Researcher: The target is a copper chaperone from Bacillota, with the sequence: MVKTILKIEGMMCGMCESHINAAIRKHFDVKKVKSSHKKGQTVIVSYEKIDTRALKKVIDETGYTLKSVEQSEDE

The starting antibody Fv is: VH: QVQLVQSGAEVKKPGASVKVSCKAFGYTFTDDVMHWVRQAPGQGLEWVGWINPGDGYKRYAQKFQGRVTMTRDTSISTAYMELSRLRSDDTAVYYCARALISRPFAYPSWGQGTMVTVSS VL: DIQMTQSPSSVSASVGDRVTIACQASQYIFDFLNWYQQRPGKAPQLLIYKATNLHSGVPSRFSGSGSGTDFTLTINSLQPEDFATYYCQQFLLVPFTFGGGTKLEIK

A model of the two together, with the target as the first chain:
């Protein structure tokens, strides 16, 4: 299992959280995705590592700004 | 009542810039988001971008990136859209549209529109 | 960009008729779609947000349905004031594109 933590600028509400979650599920094969506008953070759990350039493209296309990506392998 | 009052019509030559204002009434300006949408004569609607007046966060449609600047002055509850290097196909009515922070992509309130005509 | 295709481009109907307007997205957009009404010479007005949610103050004869790529706006019992152009708009991915519009003419 891979855990990916995104720091994202521009989320304002629960609708923005749903918006990001939908865009991620549309573009990537993920087990779990959870976004928090209060933390400016999205946490993704997936079976394989996600390409960070692809993550940036997808987040930028939602209208938000990806600030950083941290990935770790988690069992 | 929420009301958005836009600046008056502009006639510009190609290569010039235009700055459209949108003054907000009837709500706390920094609590909600402002979108800009344009409509060429006889044509459909085109999204230009958005700004959050509270923190200044903004995003533009890629086709306007580098030519558009969205700003605000919170002391007078006014949003601005500036479009530079104008072309004849920038001729349109430009609308400001307010979205609630809880529904930031639906526009229940619109300005009356500002006609920008670009002709030589 | 996500293209939004509306059909028909125009329709003529009588007062009291039931009218449906279709909107198709070029990509899957879940339910991230709004509907607007624009009367001649006026700014657009929000009808429906997020595919199915009727905006406050909009008559109950308006309804929205669909998800994914295929969406429908329905007007039951058409009224004279419904003479307008109707636009869908997706808001999943920037730019938040509008459909080309459907002009509703009352016979």
């Amino acid at each position: 299992m891979v855990k990916t933590i995104l720091k994202i600028e521009g989320m304002m509400c629960g609708m923005c959280e749903s918006h990001i979650n939908a865009a991620i599920r549309k573009h990537f094969d993920v087990k779990k995705v959870k976004s928090s506008h209060k933390k400016g953070q999205t946490v993704i759990v997936s079976y394989e590592k996600i390409d960070t350039r692809a993550l940036k493209k997808v987040i930028d296309e939602t209208g938000y700004t990806l600030k950083s990506v941290e990935q770790s392998e988690d069992e | 009542q929420v009301q958005l009052v836009q600046s008056g019509a502009e006639v510009k030559k190609p290569g010039a810039s235009v700055k459209v204002s949108c003054k907000a009434f009837g709500y706390t300006f920094t609590d909600d988001v402002m979108h800009w949408v344009r409509q060429a004569p006889g044509q459909g609607l085109e999204w230009v971008g958005w700004i959050n007046p509270g923190d200044g966060y903004k995003r533009y449609a890629q086709k306007f990136q580098g030519r558009v600047t969205m700003t605000r002055d919170t002391s007078i509850s006014t949003a601005y859209m500036e479009l530079s290097r104008l072309r004849s196909d920038d001729t349109a009515v430009y609308y400001c549209a307010r979205a609630l922070i809880s529904r930031p992509f639906a526009y229940p309130s619109w300005g009356q529109g500002t006609m920008v005509t670009v002709s030589s | 960009d996500i293209q939004m295709t509306q059909s028909p481009s125009s329709v003529s109907a009588s007062v009291g008729d039931r009218v449906t307007i279709a909107c198709q997205a070029s990509q899957y957009i879940f339910d991230f779609l709004n509907w607007y009404q624009q009367r001649p010479g006026k700014a657009p007005q929000l009808l429906i947000y997020k595919a199915t949610n009727l905006h406050s103050g909009v008559p109950s004869r308006f309804s929205g349905s669909g998800s994914g790529t295929d969406f429908t706006l329905t007007i039951n019992s058409l009224q004279p004031e419904d003479f307008a152009t109707y636009y869908c708009q997706q808001f999943l991915l920037v730019p938040f594109t509008f459909g080309g519009g459907t002009k509703l003419e009352i016979k």

Modeller: Every structure and binding outcome here is a computational prediction, not a measurement.

Researcher: With each chain numbered sequentially, H: and L: marking the antibody's heavy and light chains, and target residues unprefixed, what does H:p.Arg59Lys in CDR-H2 do?

Modeller: It is predicted to be neutral. Like arginine, lysine hydrogen-bonds to the backbone of Asp60 and Tyr64 and rests against Gly63, giving up only the packing against Asp60. Either long, positively charged donor seems to suit this stretch of backbone. The starting design remains the parent sequence.

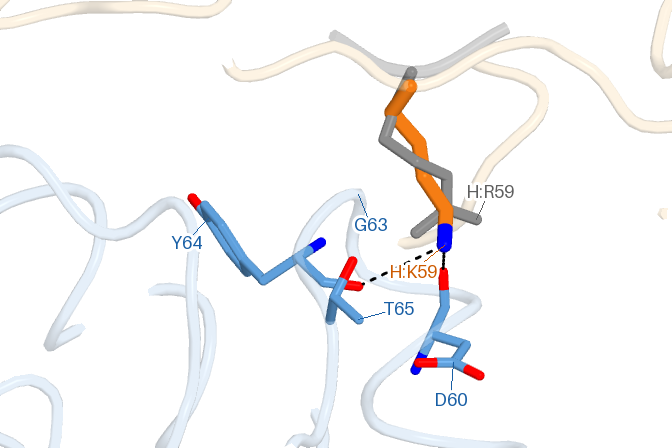
H:p.Arg59Lys beside Asp60, Gly63 and Tyr64, with the old side chain gray, the new one orange and target residues blue. Throughout, dashed lines are the polar contacts of just the one model drawn; the text goes by what most predictions agree on, which may be fewer bonds.

Researcher: What about H:p.Pro104Tyr in CDR-H3?

Modeller: That is expected to hurt badly, so proline stays. It nestles against Met12, Cys13 and Met15, whereas the tyrosine design cannot be placed reliably on the target. Proline's compact ring may both fit this sulfur-rich patch and hold the loop in shape.

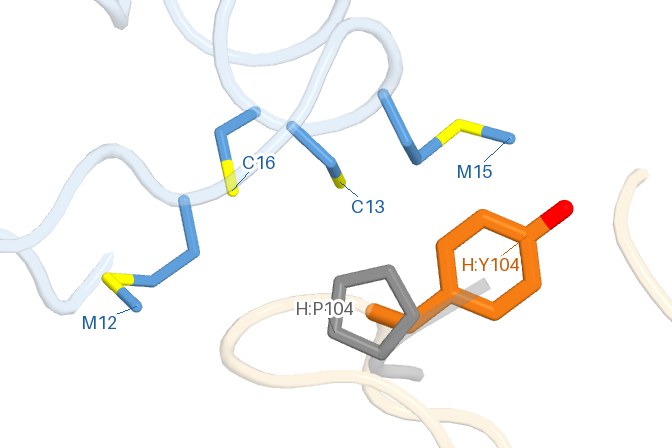
H:p.Pro104Tyr with target residues Met12, Cys13, Met15 and Cys16.

Researcher: How does L:p.Leu92Phe in CDR-L3 fare?

Modeller: This design is predicted to bind more tightly. Leucine offers only a backbone hydrogen bond to His19. Phenylalanine keeps it and lies against His19, Ala22, Ala23 and Lys26, along one face of a helix. The small alanines probably leave room for a broad ring, whose packing seems to outweigh the heavy-chain contacts lost with His19, Asp60 and Tyr64. This becomes the parent sequence.

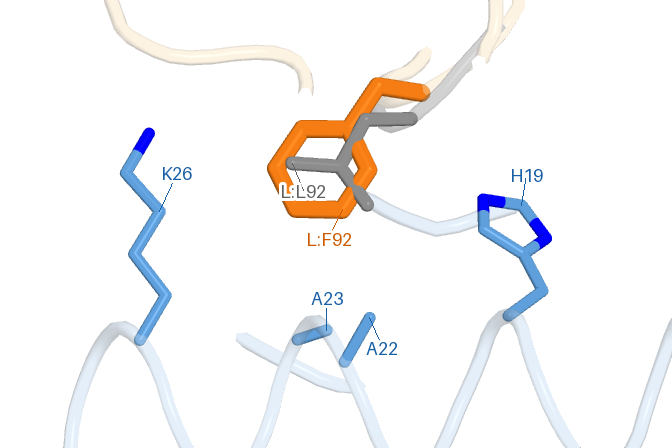
L:p.Leu92Phe with target residues His19, Ala22, Ala23 and Lys26.

Researcher: And L:p.Phe32Lys, in CDR-L1?

Modeller: It is predicted to be severely damaging and is not kept. L:Phe32 covers His19 and Ala22 on that same helix, and with lysine no dependable binding arrangement emerges. A flexible, charged chain is presumably a poor substitute for a flat, nonpolar ring.

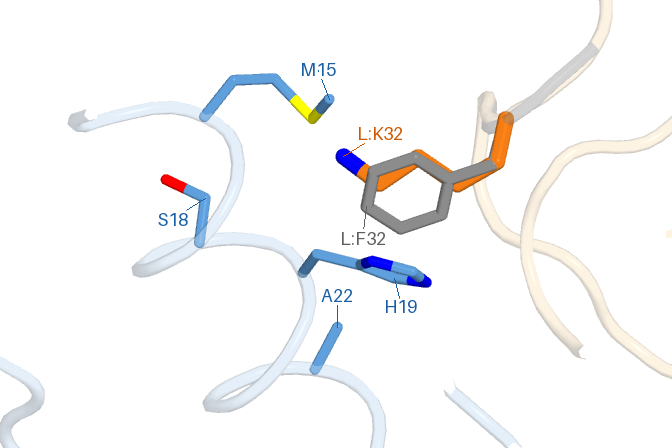
L:p.Phe32Lys, overlaid on the earlier design's pose, near target His19 and Ala22.

Researcher: What happens with L:p.Phe32Val at the same position?

Modeller: Valine, too, is expected to hurt greatly. The ring that meets His19 and Ala22 is gone, and the antibody's placement is again uncertain. Since valine is nonpolar, I infer that the site needs phenylalanine's reach or shape as well as its hydrophobicity. L:Phe32 stays.

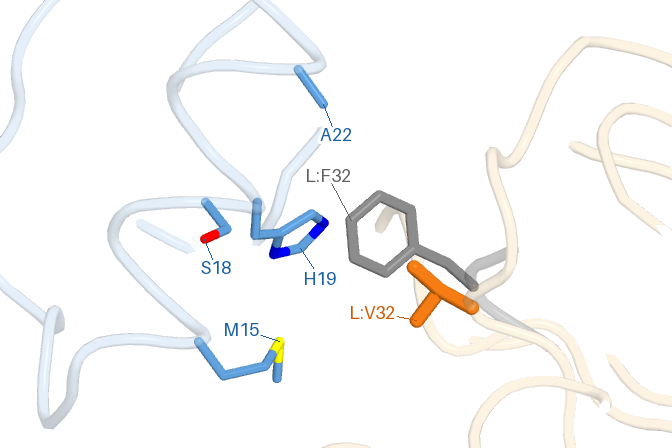
L:p.Phe32Val, overlaid on the earlier design's pose, near target His19 and Ala22.

Researcher: In CDR-H2, what is the effect of H:p.Tyr57Val?

Modeller: The design is predicted to bind more weakly. Tyrosine lies across Glu9, Gly10 and Tyr64, and hydrogen-bonds to the Gly63 backbone and to both the backbone and side chain of Thr65. Valine, short and without a hydroxyl, reaches only Glu9. A new contact between L:Phe32 and Met15 apparently cannot compensate, and tyrosine is retained.

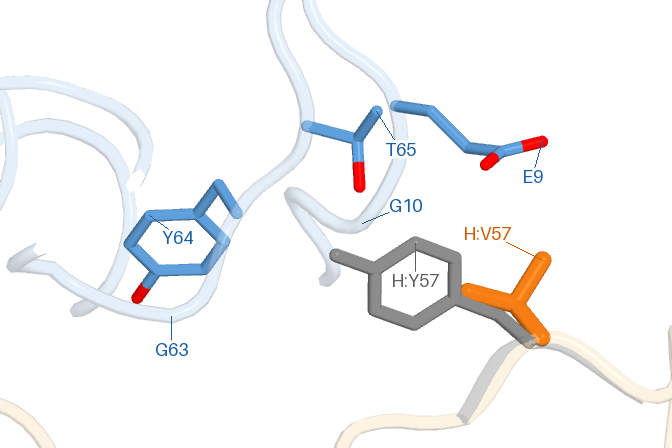
H:p.Tyr57Val with target residues Glu9, Gly10, Gly63, Tyr64 and Thr65.

Researcher: How about L:p.Phe30Leu in CDR-L1?

Modeller: That change is predicted to be deleterious and is dropped. Phenylalanine sits against Ala22 and Lys26, while leucine only grazes Ala22. Despite some new packing elsewhere, L:Gln27 and L:Tyr28 lose their hydrogen bonds to Lys26, and L:Phe32 leaves Ala22. The ring may therefore help seat the whole loop on the helix.

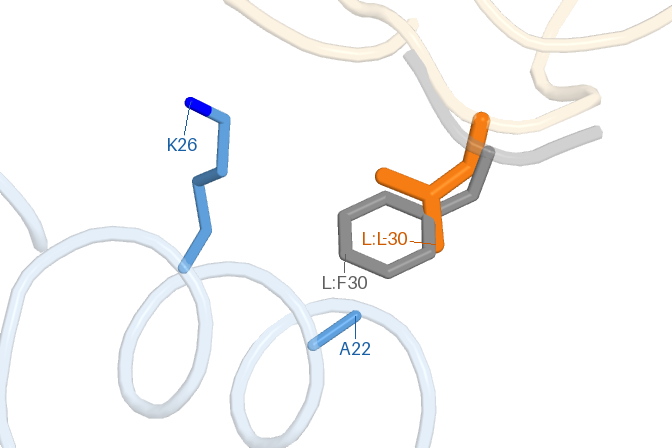
L:p.Phe30Leu with target residues Ala22 and Lys26.

Researcher: What does H:p.Asn52Asp do in CDR-H2?

Modeller: It is predicted to be highly damaging, so asparagine stays. In the parent sequence H:Asn52 merely brushes Met12, yet the aspartate design yields no trustworthy complex. So faint a contact does not explain the result, although a negative charge beside the nonpolar methionine could be costly.

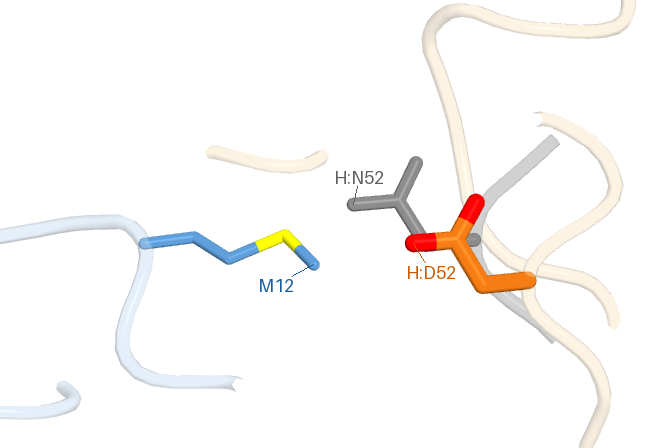
H:p.Asn52Asp with target residue Met12.

Researcher: And L:p.Val94Tyr in CDR-L3?

Modeller: This design is predicted to bind far more weakly and is set aside. Valine rests on Glu61, and their backbones share a hydrogen bond. Tyrosine preserves that bond but shifts its packing to Gly63, also hydrogen-bonding to that residue's backbone, while H:Phe105 loses touch with Tyr64. The ring may be too bulky or rigid here, whatever the added bond contributes.

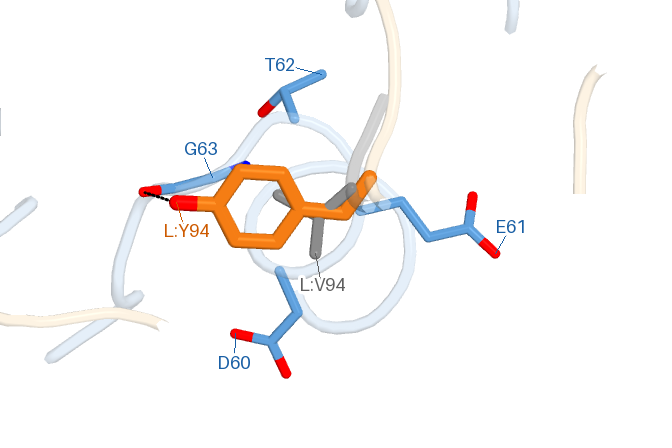
L:p.Val94Tyr with target residues Asp60, Glu61, Thr62 and Gly63.

Researcher: Back in CDR-H3, how does H:p.Pro104Arg compare?

Modeller: Arginine is predicted to be strongly deleterious. It reaches Tyr64 and hydrogen-bonds to the Gly10 backbone, but abandons proline's contacts with Met12, Cys13 and Met15. H:Trp50 also loses Met12, and H:Tyr57 and H:Arg59 lose their contacts with Gly63. A long, charged side chain seems ill suited to the nonpolar patch, and proline remains.

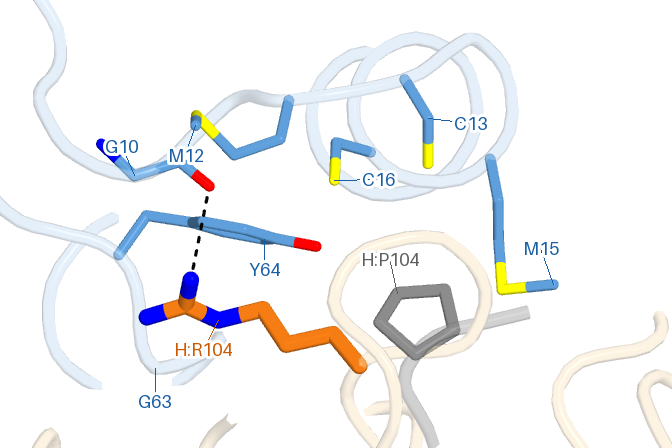
H:p.Pro104Arg with target residues Gly10, Met12, Cys13, Met15 and Tyr64.

Researcher: What is the prediction for L:p.Val94Leu in CDR-L3?

Modeller: It is expected to help. Leucine keeps valine's backbone bond and packing with Glu61 and extends to Gly63, whereas tyrosine trades one packing contact for the other. A modest aliphatic extension seems to fit. L:Phe92 stops packing against His19, and H:Phe105 again loses Tyr64, so that loss alone is unlikely to explain the tyrosine result. The change joins L:p.Leu92Phe in the parent sequence.

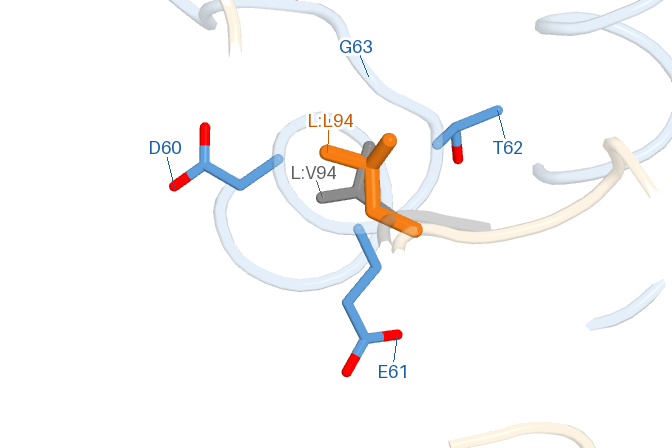
L:p.Val94Leu with target residues Asp60, Glu61, Thr62 and Gly63.

Researcher: What follows from L:p.Gln27Asp in CDR-L1?

Modeller: It is predicted to be tolerated, with no clear gain. Glutamine's hydrogen bond to Lys26 becomes a salt bridge, while L:Phe92 regains its packing against His19 and L:Phe32 loses a contact with Met15. The cost of drawing charges out of water may cancel their attraction. The parent sequence keeps glutamine.

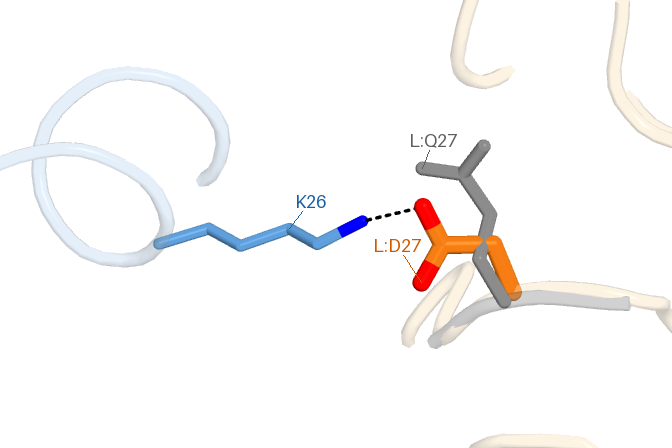
L:p.Gln27Asp with target residue Lys26.

Researcher: And L:p.Phe92Ile in CDR-L3?

Modeller: With isoleucine, the antibody is predicted to bind much more weakly. The backbone bond to His19 survives, but of phenylalanine's partners Ala22, Ala23 and Lys26, only Ala22 remains. L:Phe32 and L:Phe91 also lose Met15, though L:Leu93 picks up His27. Like leucine at this position, isoleucine seems unable to span the helix face, so phenylalanine stays.

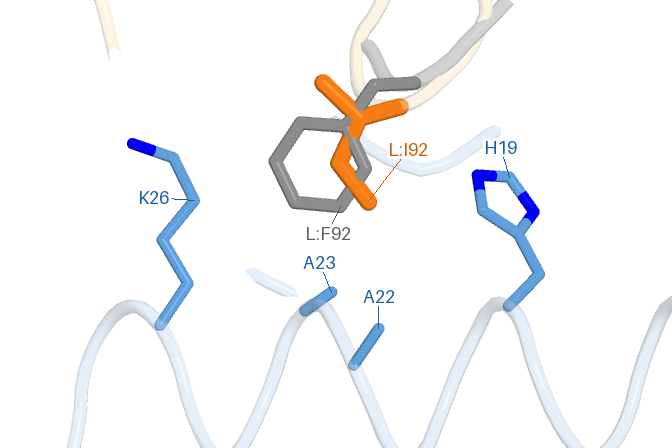
L:p.Phe92Ile with target residues His19, Ala22, Ala23 and Lys26.

Researcher: How does H:p.Phe105Tyr in CDR-H3 turn out?

Modeller: It is expected to hurt and is not carried forward. In the parent sequence, phenylalanine touches Met15 and His19. Tyrosine keeps His19 and gains a hydrogen bond to Tyr64, but both it and L:Phe32 lose Met15. Satisfying the hydroxyl may pull the ring away from more useful nonpolar packing.

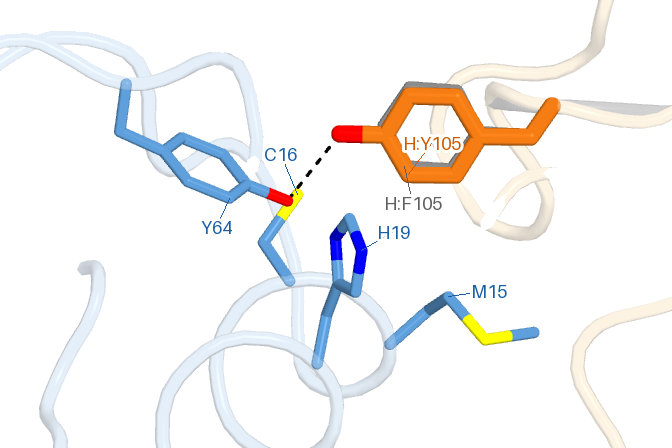
H:p.Phe105Tyr with target residues Met15, Cys16, His19 and Tyr64.

Researcher: What about its neighbour, with H:p.Pro104Asn?

Modeller: That is predicted to be very damaging. Asparagine touches Met15 and hydrogen-bonds to its backbone, but lacks proline's contacts with Met12 and Cys13. Some packing appears elsewhere, yet H:Val33 loses Met12 and H:Tyr57 loses Glu9 and Gly10. Since a small replacement also fares poorly, proline's nonpolar ring and backbone constraint probably matter beyond size alone. Proline is kept.

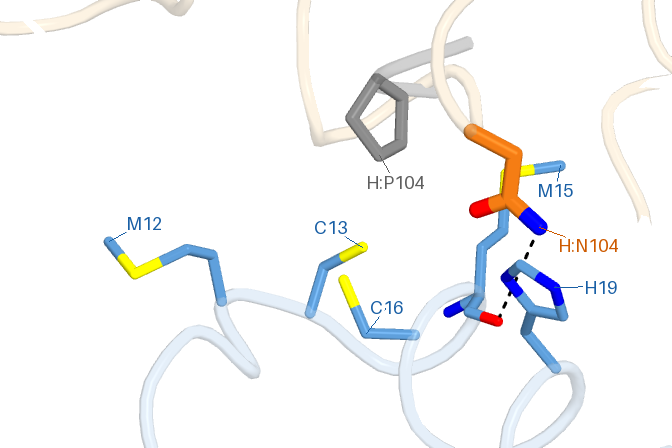
H:p.Pro104Asn with target residues Met12, Cys13, Met15 and His19.

Researcher: In the same loop, what does H:p.Arg103Asn do?

Modeller: The change is predicted to be beneficial and enters the parent sequence. Arginine has no consistent contact with the target, whereas asparagine settles against Met15, which L:Phe32 no longer touches. A shorter, uncharged side chain is plausibly easier to accommodate beside methionine.

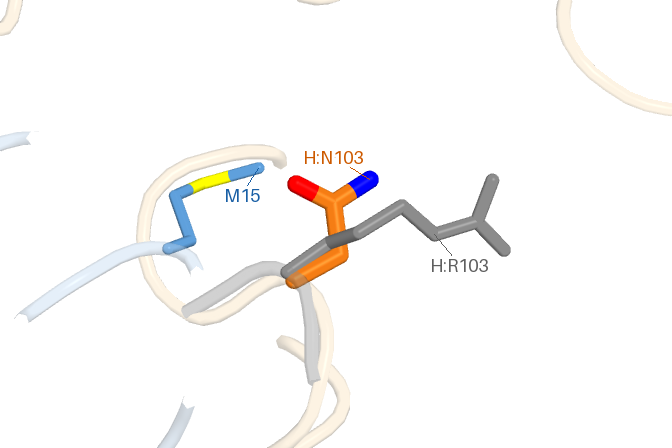
H:p.Arg103Asn with target residue Met15.

Researcher: Which design ranks highest overall?

Modeller: The one combining L:p.Leu92Phe, L:p.Val94Leu and H:p.Arg103Asn. It is predicted to bind far more tightly than the starting design, and its interface is modelled with confidence. Its sequence is: VH: QVQLVQSGAEVKKPGASVKVSCKAFGYTFTDDVMHWVRQAPGQGLEWVGWINPGDGYKRYAQKFQGRVTMTRDTSISTAYMELSRLRSDDTAVYYCARALISNPFAYPSWGQGTMVTVSS VL: DIQMTQSPSSVSASVGDRVTIACQASQYIFDFLNWYQQRPGKAPQLLIYKATNLHSGVPSRFSGSGSGTDFTLTINSLQPEDFATYYCQQFFLLPFTFGGGTKLEIK

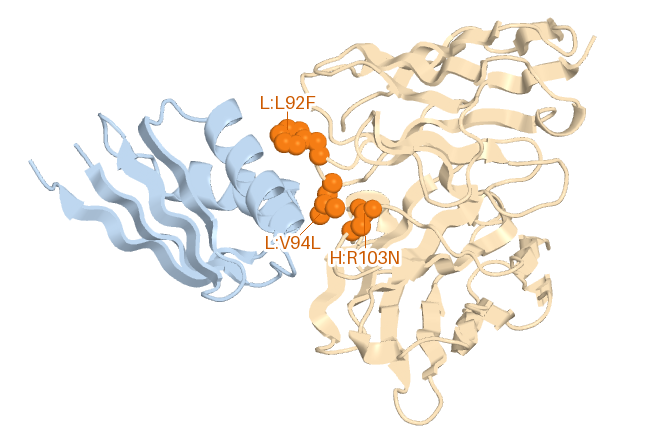
The whole final complex, with the target pale blue, the binder pale orange and side chains that differ from the start as orange spheres.

Researcher: What does this target want from a binder?

Modeller: Along the helix from His19 to Lys26, the predictions favor aromatic rings. L:Phe30, L:Phe32 and L:Phe92 each outrank the aliphatic alternatives tried. Nearby, L:Gln27 serves about as well as aspartate as a polar partner for Lys26.

Around Met12, Cys13 and Met15, they favor close, uncharged packing. H:Pro104 is preferred to every replacement tried, flanked by the compact H:Asn103 and by H:Phe105, which does better without a hydroxyl. H:Val33, H:Trp50 and H:Ile101 also surround Met12, though no design tests them.

From Asp60 to Thr65, they favor hydrogen bonds to the target's backbone, supported by packing. That means the ring and hydroxyl of H:Tyr57, a long donor such as H:Arg59 or lysine, and the medium-sized aliphatic L:Leu94, whose own backbone pairs with Glu61.

They disfavor shrinking those aromatic side chains, putting tyrosine in place of L:Leu94, and introducing charge at H:Asn52, H:Pro104 or L:Phe32. Nor do they reward a new hydrogen bond that comes at the expense of existing packing.